# A nanobody interface on ferredoxin

Target ferredoxin: MTYIITSACVDVADGACVDVCPVDCIYSKKGDHQLFINPEECIDCAACEPVCPVNAIFAEDQTPEKDKPYIKRNYDYDYKSSTPGNNTGITPKH

Starting nanobody: QVQLQESGGGLVQAGGSLRLSCAASGSIYRILFEGWYRQAPGKEREFVAGIDSRGSLFYADSVKGRFTISRDNAKNTVYLQMNSLKPEDTAVYYCAVVGVLPHYHPPYYYYAYKYWGQGTQVTVSS

Structure prediction before any mutation:
């Protein structure tokens, strides 16, 4: 089981979750519209959920119905071509 | 601000045990995760063990069954009991705390923080 970054992250990509992840399993690359949690590396510690300023992060089994498609997006993301970090290039909104 | 003080490191022969302590002081509020990390010379820092705000325990595969993390809330201290030590466990061990800080006025609710200790050397001789 993992945590899922959902639609509220799209074009926000604040990155507080990256700063707190104890295993550095939150990925992105230039041009991405959101951040992604690598389910192979996630230890299910929940530290990222409360720090998201737009409340985009949920446990997989607690993901809102409207954001269920983001579960698949999080699993299907190509982590091999990406790196840990907030690398999207999106300027955080104030 | 949070200050972390590690202790308990030292030299031990393979098969031995050590207990590391991480005492936290300062403005401690809403700790989300407390963990131990280690860094051997020439290698990147790696996760060893942690405890989250729910009390769930986490271990790297390389230490499962040998290391035990625990917390004494009255002392704001996290412990790492290291048994069956191997030479490959030799590293500087760091504790870290992640959490959120309160603020005074809306709409500013909190800020995420991560603080590291200074590290304690563990050396396991063969």
């Amino acid at each position: 089981m993992t945590y899922i970054i959902t639609s509220a992250c799209v074009d926000v990509a604040d990155g507080a979750c990256v700063d707190v992840c104890p295993v550095d399993c939150i990925y992105s690359k230039k041009g991405d519209h959101q951040l992604f949690i690598n389910p192979e590396e996630c230890i299910d510690c929940a530290a990222c959920e409360p720090v998201c300023p737009v409340n985009a992060i949920f446990a997989e089994d607690q993901t809102p119905e409207k954001d269920k498609p983001y579960i698949k997006r999080n699993y299907d993301y190509d982590y091999k071509s990406s790196t840990p970090g907030n690398n999207t290039g999106i300027t955080p909104k104030h | 601000q949070v200050q972390l003080q590690e202790s308990g490191g030292g030299l031990v022969q393979a098969g031995g045990s050590l207990r590391l302590s991480c005492a936290a002081s300062g403005s401690i509020y809403r700790i989300l995760f407390e963990g131990w990390y280690r860094q051997a010379p020439g290698k990147e820092r790696e996760f060893v063990a942690g405890i989250d705000s729910r009390g769930s325990l986490f271990y790297a595969d390389s230490v499962k069954g040998r290391f035990t993390i625990s917390r004494d809330n009255a002392k704001n201290t996290v412990y790492l009991q290291m048994n069956s030590l191997k030479p490959e466990d030799t590293a500087v061990y760091y504790c870290a705390v992640v959490g959120v800080l309160p603020h005074y006025h809306p709409p500013y609710y909190y800020y995420a923080y991560k603080y590291w200790g200074q590290g304690t050397q563990v050396t396991v001789s063969s």

The site lay mostly on ferredoxin's loops, with small helical stretches alongside. Target P22, V23, I43 and C45 formed a largely nonpolar patch, V20, A47, P50 and V51 extended it, and acidic residues such as D24 and D44 lay nearby. The nanobody covered the patch with CDR1 F33, CDR2 F58 and framework Y37 and F47, while CDR3 reached target V20 and V51. Numbering is sequential along each chain and follows no antibody scheme.

All structures and binding effects here were computed, not measured, and may be mistaken. Each variant was compared with the working design, the best one up to that point.

## The nonpolar patch around P22

The first variant combined R30→F and F33→N in CDR1 with D52→N in CDR2, and it ranked worse. Binder F33 had rested on target P22, I43 and C45, D52 had touched C45, and R30 had grazed P50. The variant could not be placed reliably. Losing a broad aromatic face was a plausible cause, though the three effects could not be separated.

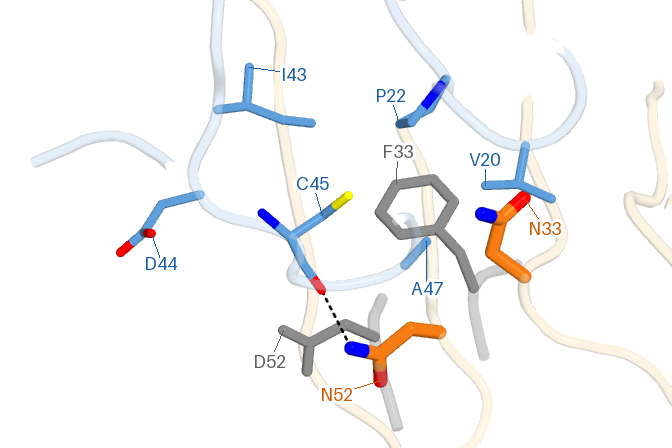
F33→N and D52→N near target P22, I43 and C45, with old side chains gray, new ones orange and target residues blue. Each close-up shows one of several predicted models, with close polar atoms joined by dashes; the text goes by what most predictions agree on, which may be fewer bonds.

V98→I, in CDR3, was predicted to be helpful. Valine had packed against target V20, and isoleucine kept that contact while also reaching P22. The extra carbon probably filled space between two nonpolar side chains. This variant became the working design.

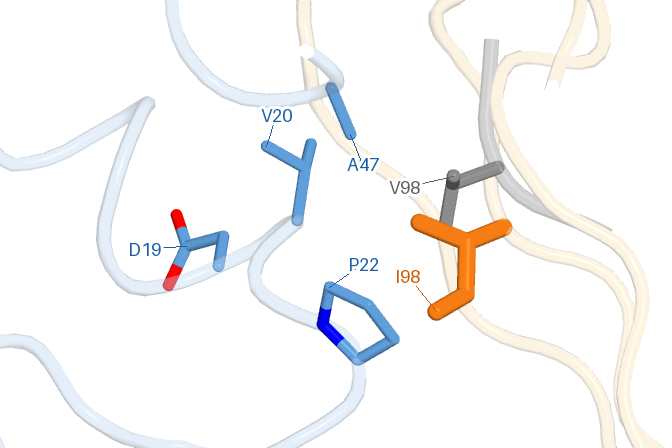
V98→I beside target V20 and P22.

With L32→A in CDR1 and D52→P and F58→Y in CDR2, predicted affinity was far lower. Binder L32 had covered target A47, D52 had brushed C45, and F58 had lain across I43, D44 and C45. No dependable binding mode emerged. Alanine offered less surface and proline may have strained the loop, but neither was tested alone.

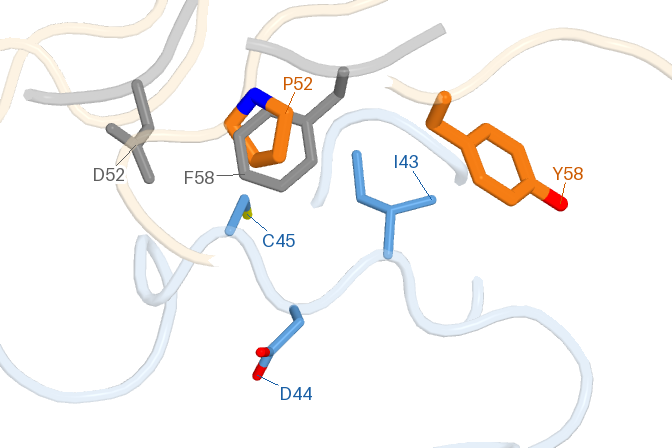
F58→Y and D52→P near target I43, D44 and C45.

## The flank at D19, V20 and D24

The CDR3 mutation K114→R was predicted to be harmless, with no clear gain. Arginine preserved lysine's salt bridge to target D24 and added hydrogen bonds to the backbone of D19 and C21. Such bonds must replace bonds to water, which may explain their lack of benefit. Lysine was retained.

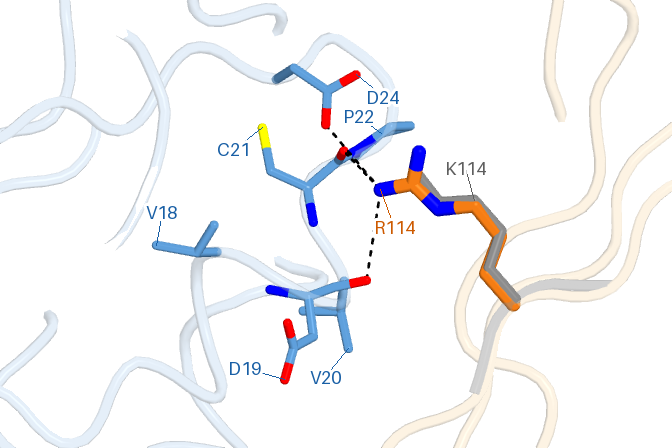
K114→R among target D19, C21 and D24.

A112→G, also in CDR3, left the ranking about the same. Alanine had only skimmed target D19 and V20, and glycine still skimmed V20, while binder P107 gained a contact with target P53. The methyl group seemed to contribute little, and the working design was unchanged.

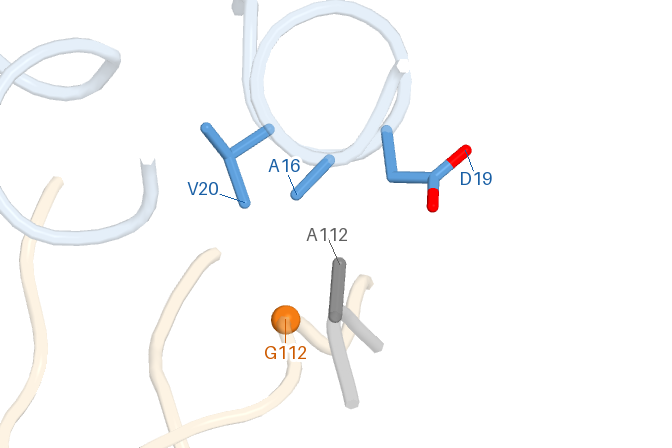
A112→G near target D19 and V20.

A variant pairing L32→Y with the reversion I98→V was predicted to bind far worse. Binder L32 had packed on target A47 and I98 on V20 and P22, but the complex now had no trustworthy model. Because the starting nanobody had docked with V98, suspicion fell on the tyrosine, perhaps too bulky for position 32.

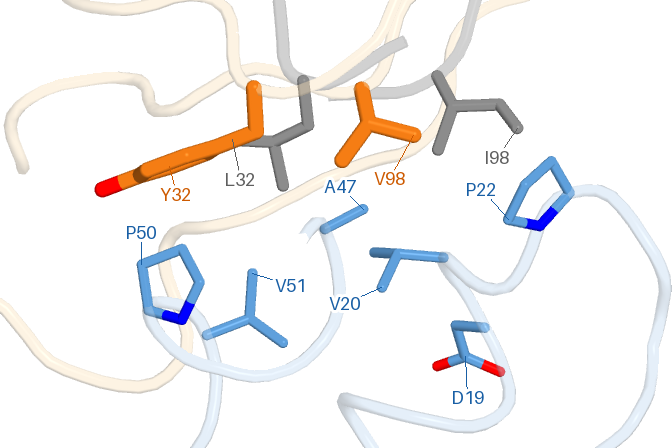
L32→Y and I98→V near target V20, P22 and A47.

## The backbone of I43 and D44

Together, the CDR2 mutations D52→T and R54→K were expected to hurt greatly. Binder D52 had lightly touched target C45, and R54 had donated a hydrogen bond to the backbone of D44. The variant's orientation was uncertain. Lysine kept the charge without arginine's reach or flat guanidinium group, although threonine could equally have been responsible.

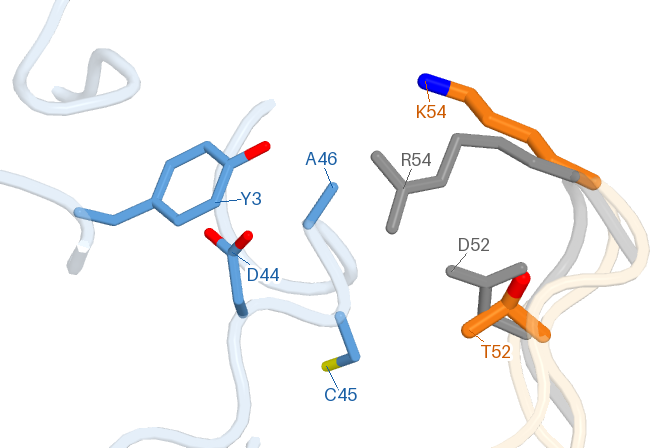
R54→K and D52→T near target D44 and C45, with the variant laid onto the earlier design's pose.

F58→H ranked better. Phenylalanine had packed against target I43, D44 and C45. Histidine gave up the D44 contact, kept the other two and formed a hydrogen bond to the backbone of I43. A ring that could both pack and bond apparently suited a nonpolar patch with exposed backbone, and H58 entered the working design.

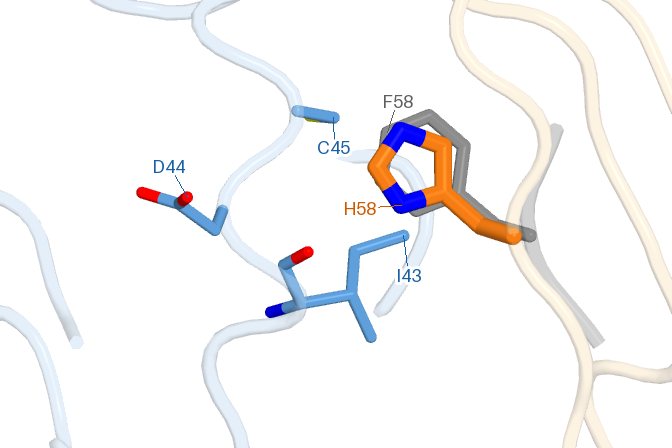
F58→H against target I43, D44 and C45.

## From P53 across to the D44 loop

Predicted affinity was higher when Y108→P and A112→G were combined in CDR3. Binder Y108 had made no lasting contact, and proline just reached target P53. Position 112 grazed target D19 and V20 before and after. These slight contacts did not explain the gain. Since A112→G alone had been neutral in an earlier design, proline or the pairing may have favored a useful loop shape. Both mutations were carried forward.

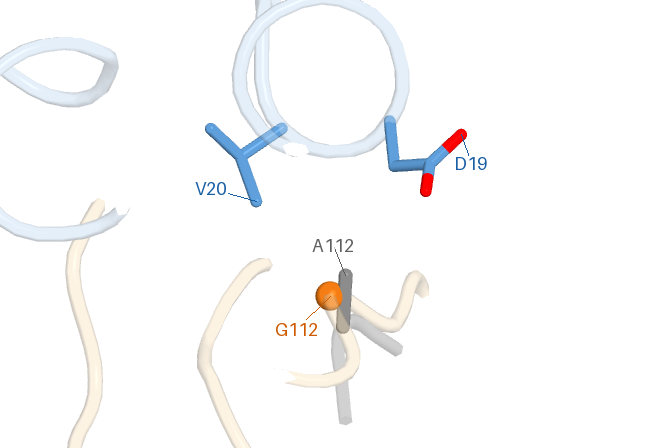
A112→G beside target D19 and V20.

R54→L with the CDR3 mutation Y109→L was predicted to be harmful. In the working design, binder R54 bonded to target Y3 and the D44 backbone and packed on A46, and leucine maintained none of this. L109 kept tyrosine's contact with target P53 but lost H94. Elsewhere, binder Y110 left target V51 and K114 gained V20. Either mutation could have contributed.

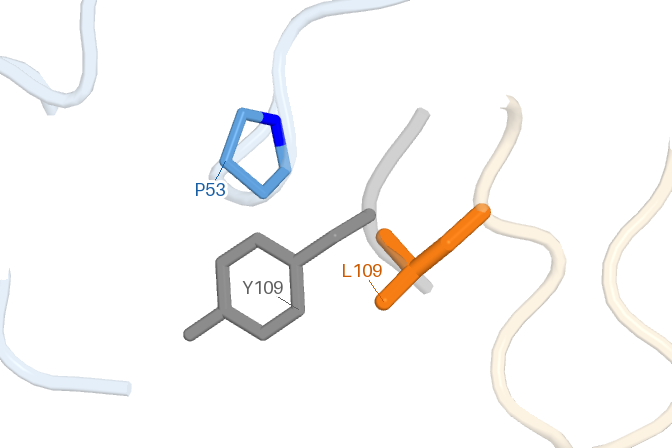
Y109→L near target P53, with the old binder laid onto the new pose.

The variant carrying R54→F, H58→Y and, in CDR3, V100→L ranked far worse. Binder F54 made no stable contact, Y58 packed on target I43 and C45 without histidine's hydrogen bond, and L100 only brushed V51, where valine had packed. Binder L32, D52 and Y109 also lost their hold on target V20, C45 and P53, respectively, suggesting a general loosening.

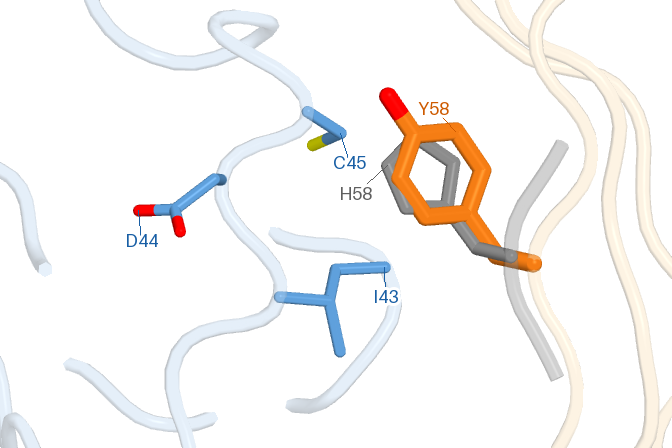
H58→Y beside target I43, D44 and C45.

Combining D52→F and R54→L with G99→L in CDR3 gave much lower predicted affinity. Binder D52 had packed on target C45, R54 had engaged Y3, D44 and A46, and G99 had just touched V20. No convincing arrangement was found. Added bulk at two small positions may have compounded the loss of arginine's bonds.

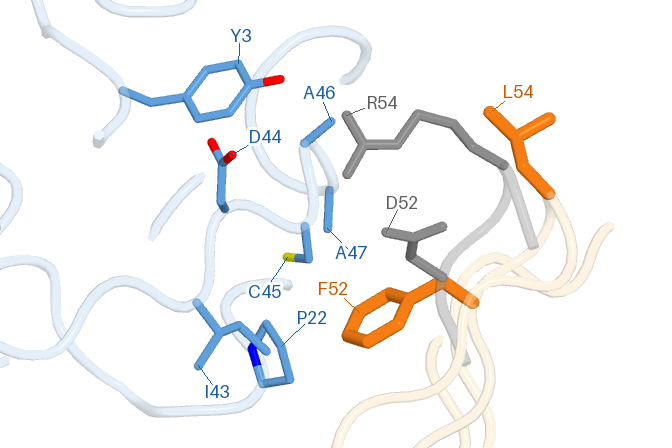
D52→F and R54→L near target Y3, D44, C45 and A46.

On its own, R54→V was predicted to bind worse and was set aside. Valine lost the hydrogen bonds to target Y3 and the D44 backbone, along with the packing on A46. This variant isolated position 54 and suggested a need for a long hydrogen-bond donor, with positive charge perhaps also useful beside an acidic loop.

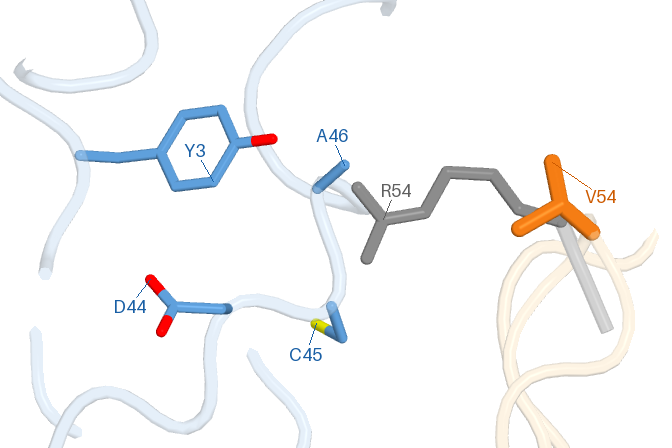
R54→V near target Y3, D44 and A46.

## V51 and contacts across the face

V100→I made little difference to predicted affinity. Both side chains packed on target V51, and binder L32 picked up a contact with target P50. The position evidently had room for another carbon but gained little from it, so valine stayed.

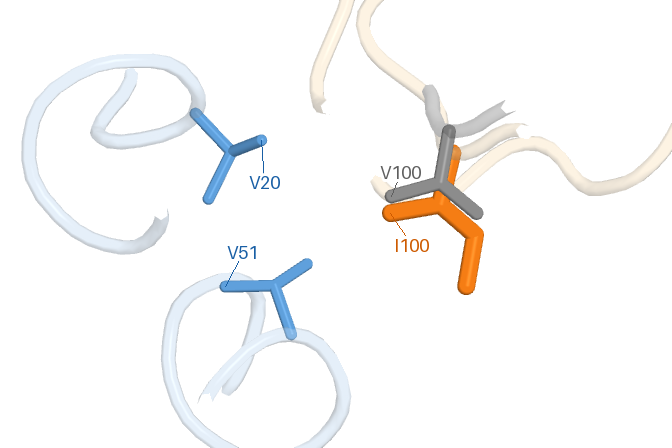
V100→I near target V20 and V51.

R54→H, H58→M and the CDR3 mutation Y110→V were together predicted to be very harmful. Binder H54 held none of arginine's contacts, and M58 packed on target I43 and C45 without the backbone bond. V110 still met target V51, as tyrosine had. The missing CDR2 hydrogen bonds offered the likeliest explanation.

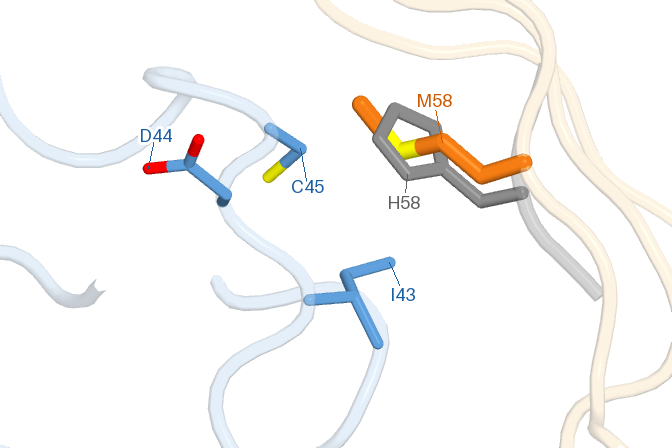
H58→M against target I43, D44 and C45.

A variant with F33→G, D52→N and K114→R ranked far below the working design. Binder F33 had covered target P22, I43 and C45, D52 had packed on C45, and K114 had bonded to D24 and the C21 backbone. Its placement was unresolved. K114→R had been tolerated earlier, which pointed toward the missing ring, the altered aspartate or both.

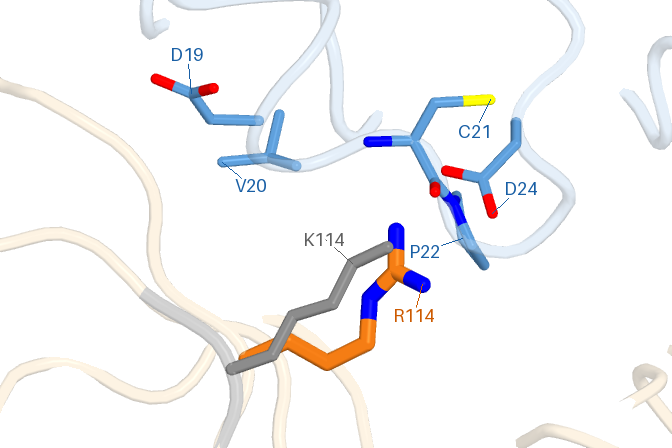
K114→R near target C21 and D24, with the variant laid onto the earlier design's pose.

In CDR3, H103→Y was expected neither to help nor to hurt. Tyrosine packed against target H94, which histidine had only grazed. H94 ends the target chain and may be too mobile to reward this extra contact. Histidine was kept.

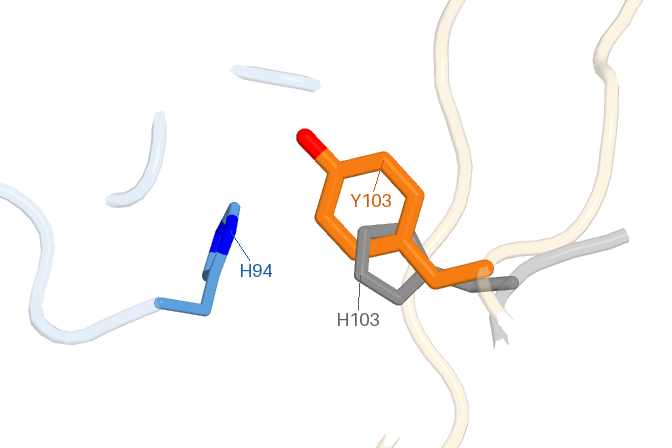
H103→Y beside target H94.

F33→W with D52→T was predicted to bind much worse. Binder F33 had packed on target P22, I43 and C45, with D52 also against C45, and the variant could not be docked with confidence. Tryptophan may have overfilled the space, but D52→T had also appeared in an earlier variant that failed to dock, leaving the cause open.

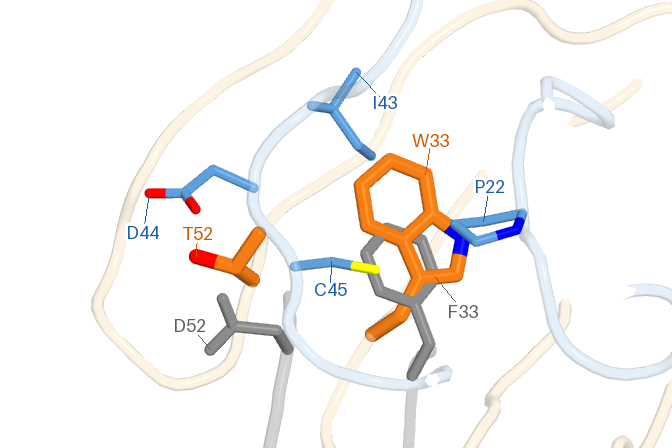
F33→W and D52→T near target P22, I43 and C45.

The CDR3 mutations V100→I, Y110→V and Y113→R jointly ranked better, and all were adopted. Binder I100 and V110 packed on target V51 like their predecessors, while R113 brushed V20, where tyrosine had made no consistent contact. Binder P108 now packed on target P53, and K114 on V20. V100→I alone had been neutral, so the gain probably needed at least one of the other mutations, perhaps through a closer loop fit or added positive charge near the acidic flank.

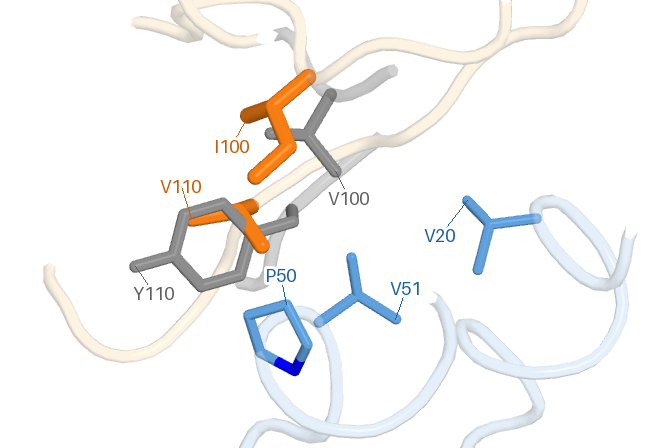
Y110→V and V100→I near target V20, P50 and V51.

## The whole interface

This last variant was the best overall. It carried F58→H, V98→I, V100→I, Y108→P, Y110→V, A112→G and Y113→R, ranked far better than the starting nanobody and had a confidently predicted interface.

Final nanobody: QVQLQESGGGLVQAGGSLRLSCAASGSIYRILFEGWYRQAPGKEREFVAGIDSRGSLHYADSVKGRFTISRDNAKNTVYLQMNSLKPEDTAVYYCAVIGILPHYHPPPYVYGRKYWGQGTQVTVSS

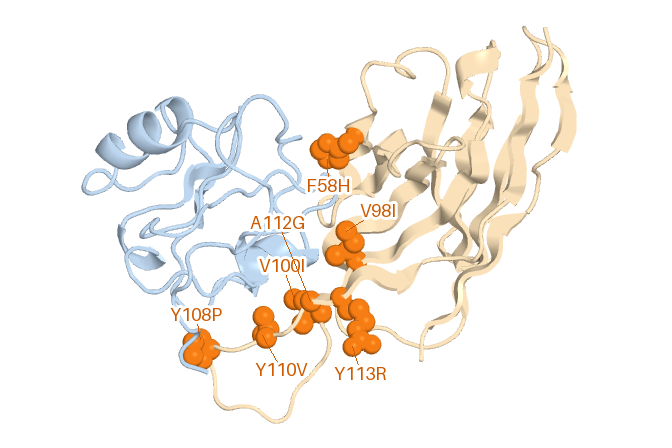
The final complex, with ferredoxin pale blue, the nanobody pale orange and side chains that differ from the start as orange spheres.

The predictions favored nonpolar cover over the central patch. Binder F33, Y37 and F47 supplied rings against target P22, V23, I43 and C45, with Y37 also bonding to the P22 backbone. Aliphatic side chains suited the adjoining surface: binder L32 on target V20 and A47, I98 across V20 and P22, and I100 and V110 on V51. Farther out, binder P108 and Y109 met target P53, and Y109 and Y111 met H94.

Around the patch, the models favored well-placed hydrogen-bond donors: histidine at binder position 58 for the target's I43 backbone, arginine at 54 for the D44 backbone, and lysine or arginine at 114 for D24.

They argued against replacing binder R54, particularly with a nonpolar residue, and against a bulky ring at position 32. Every variant that changed binder F33 or D52 lost its reliable binding mode, so the predictions favored keeping both, although neither was ever mutated alone.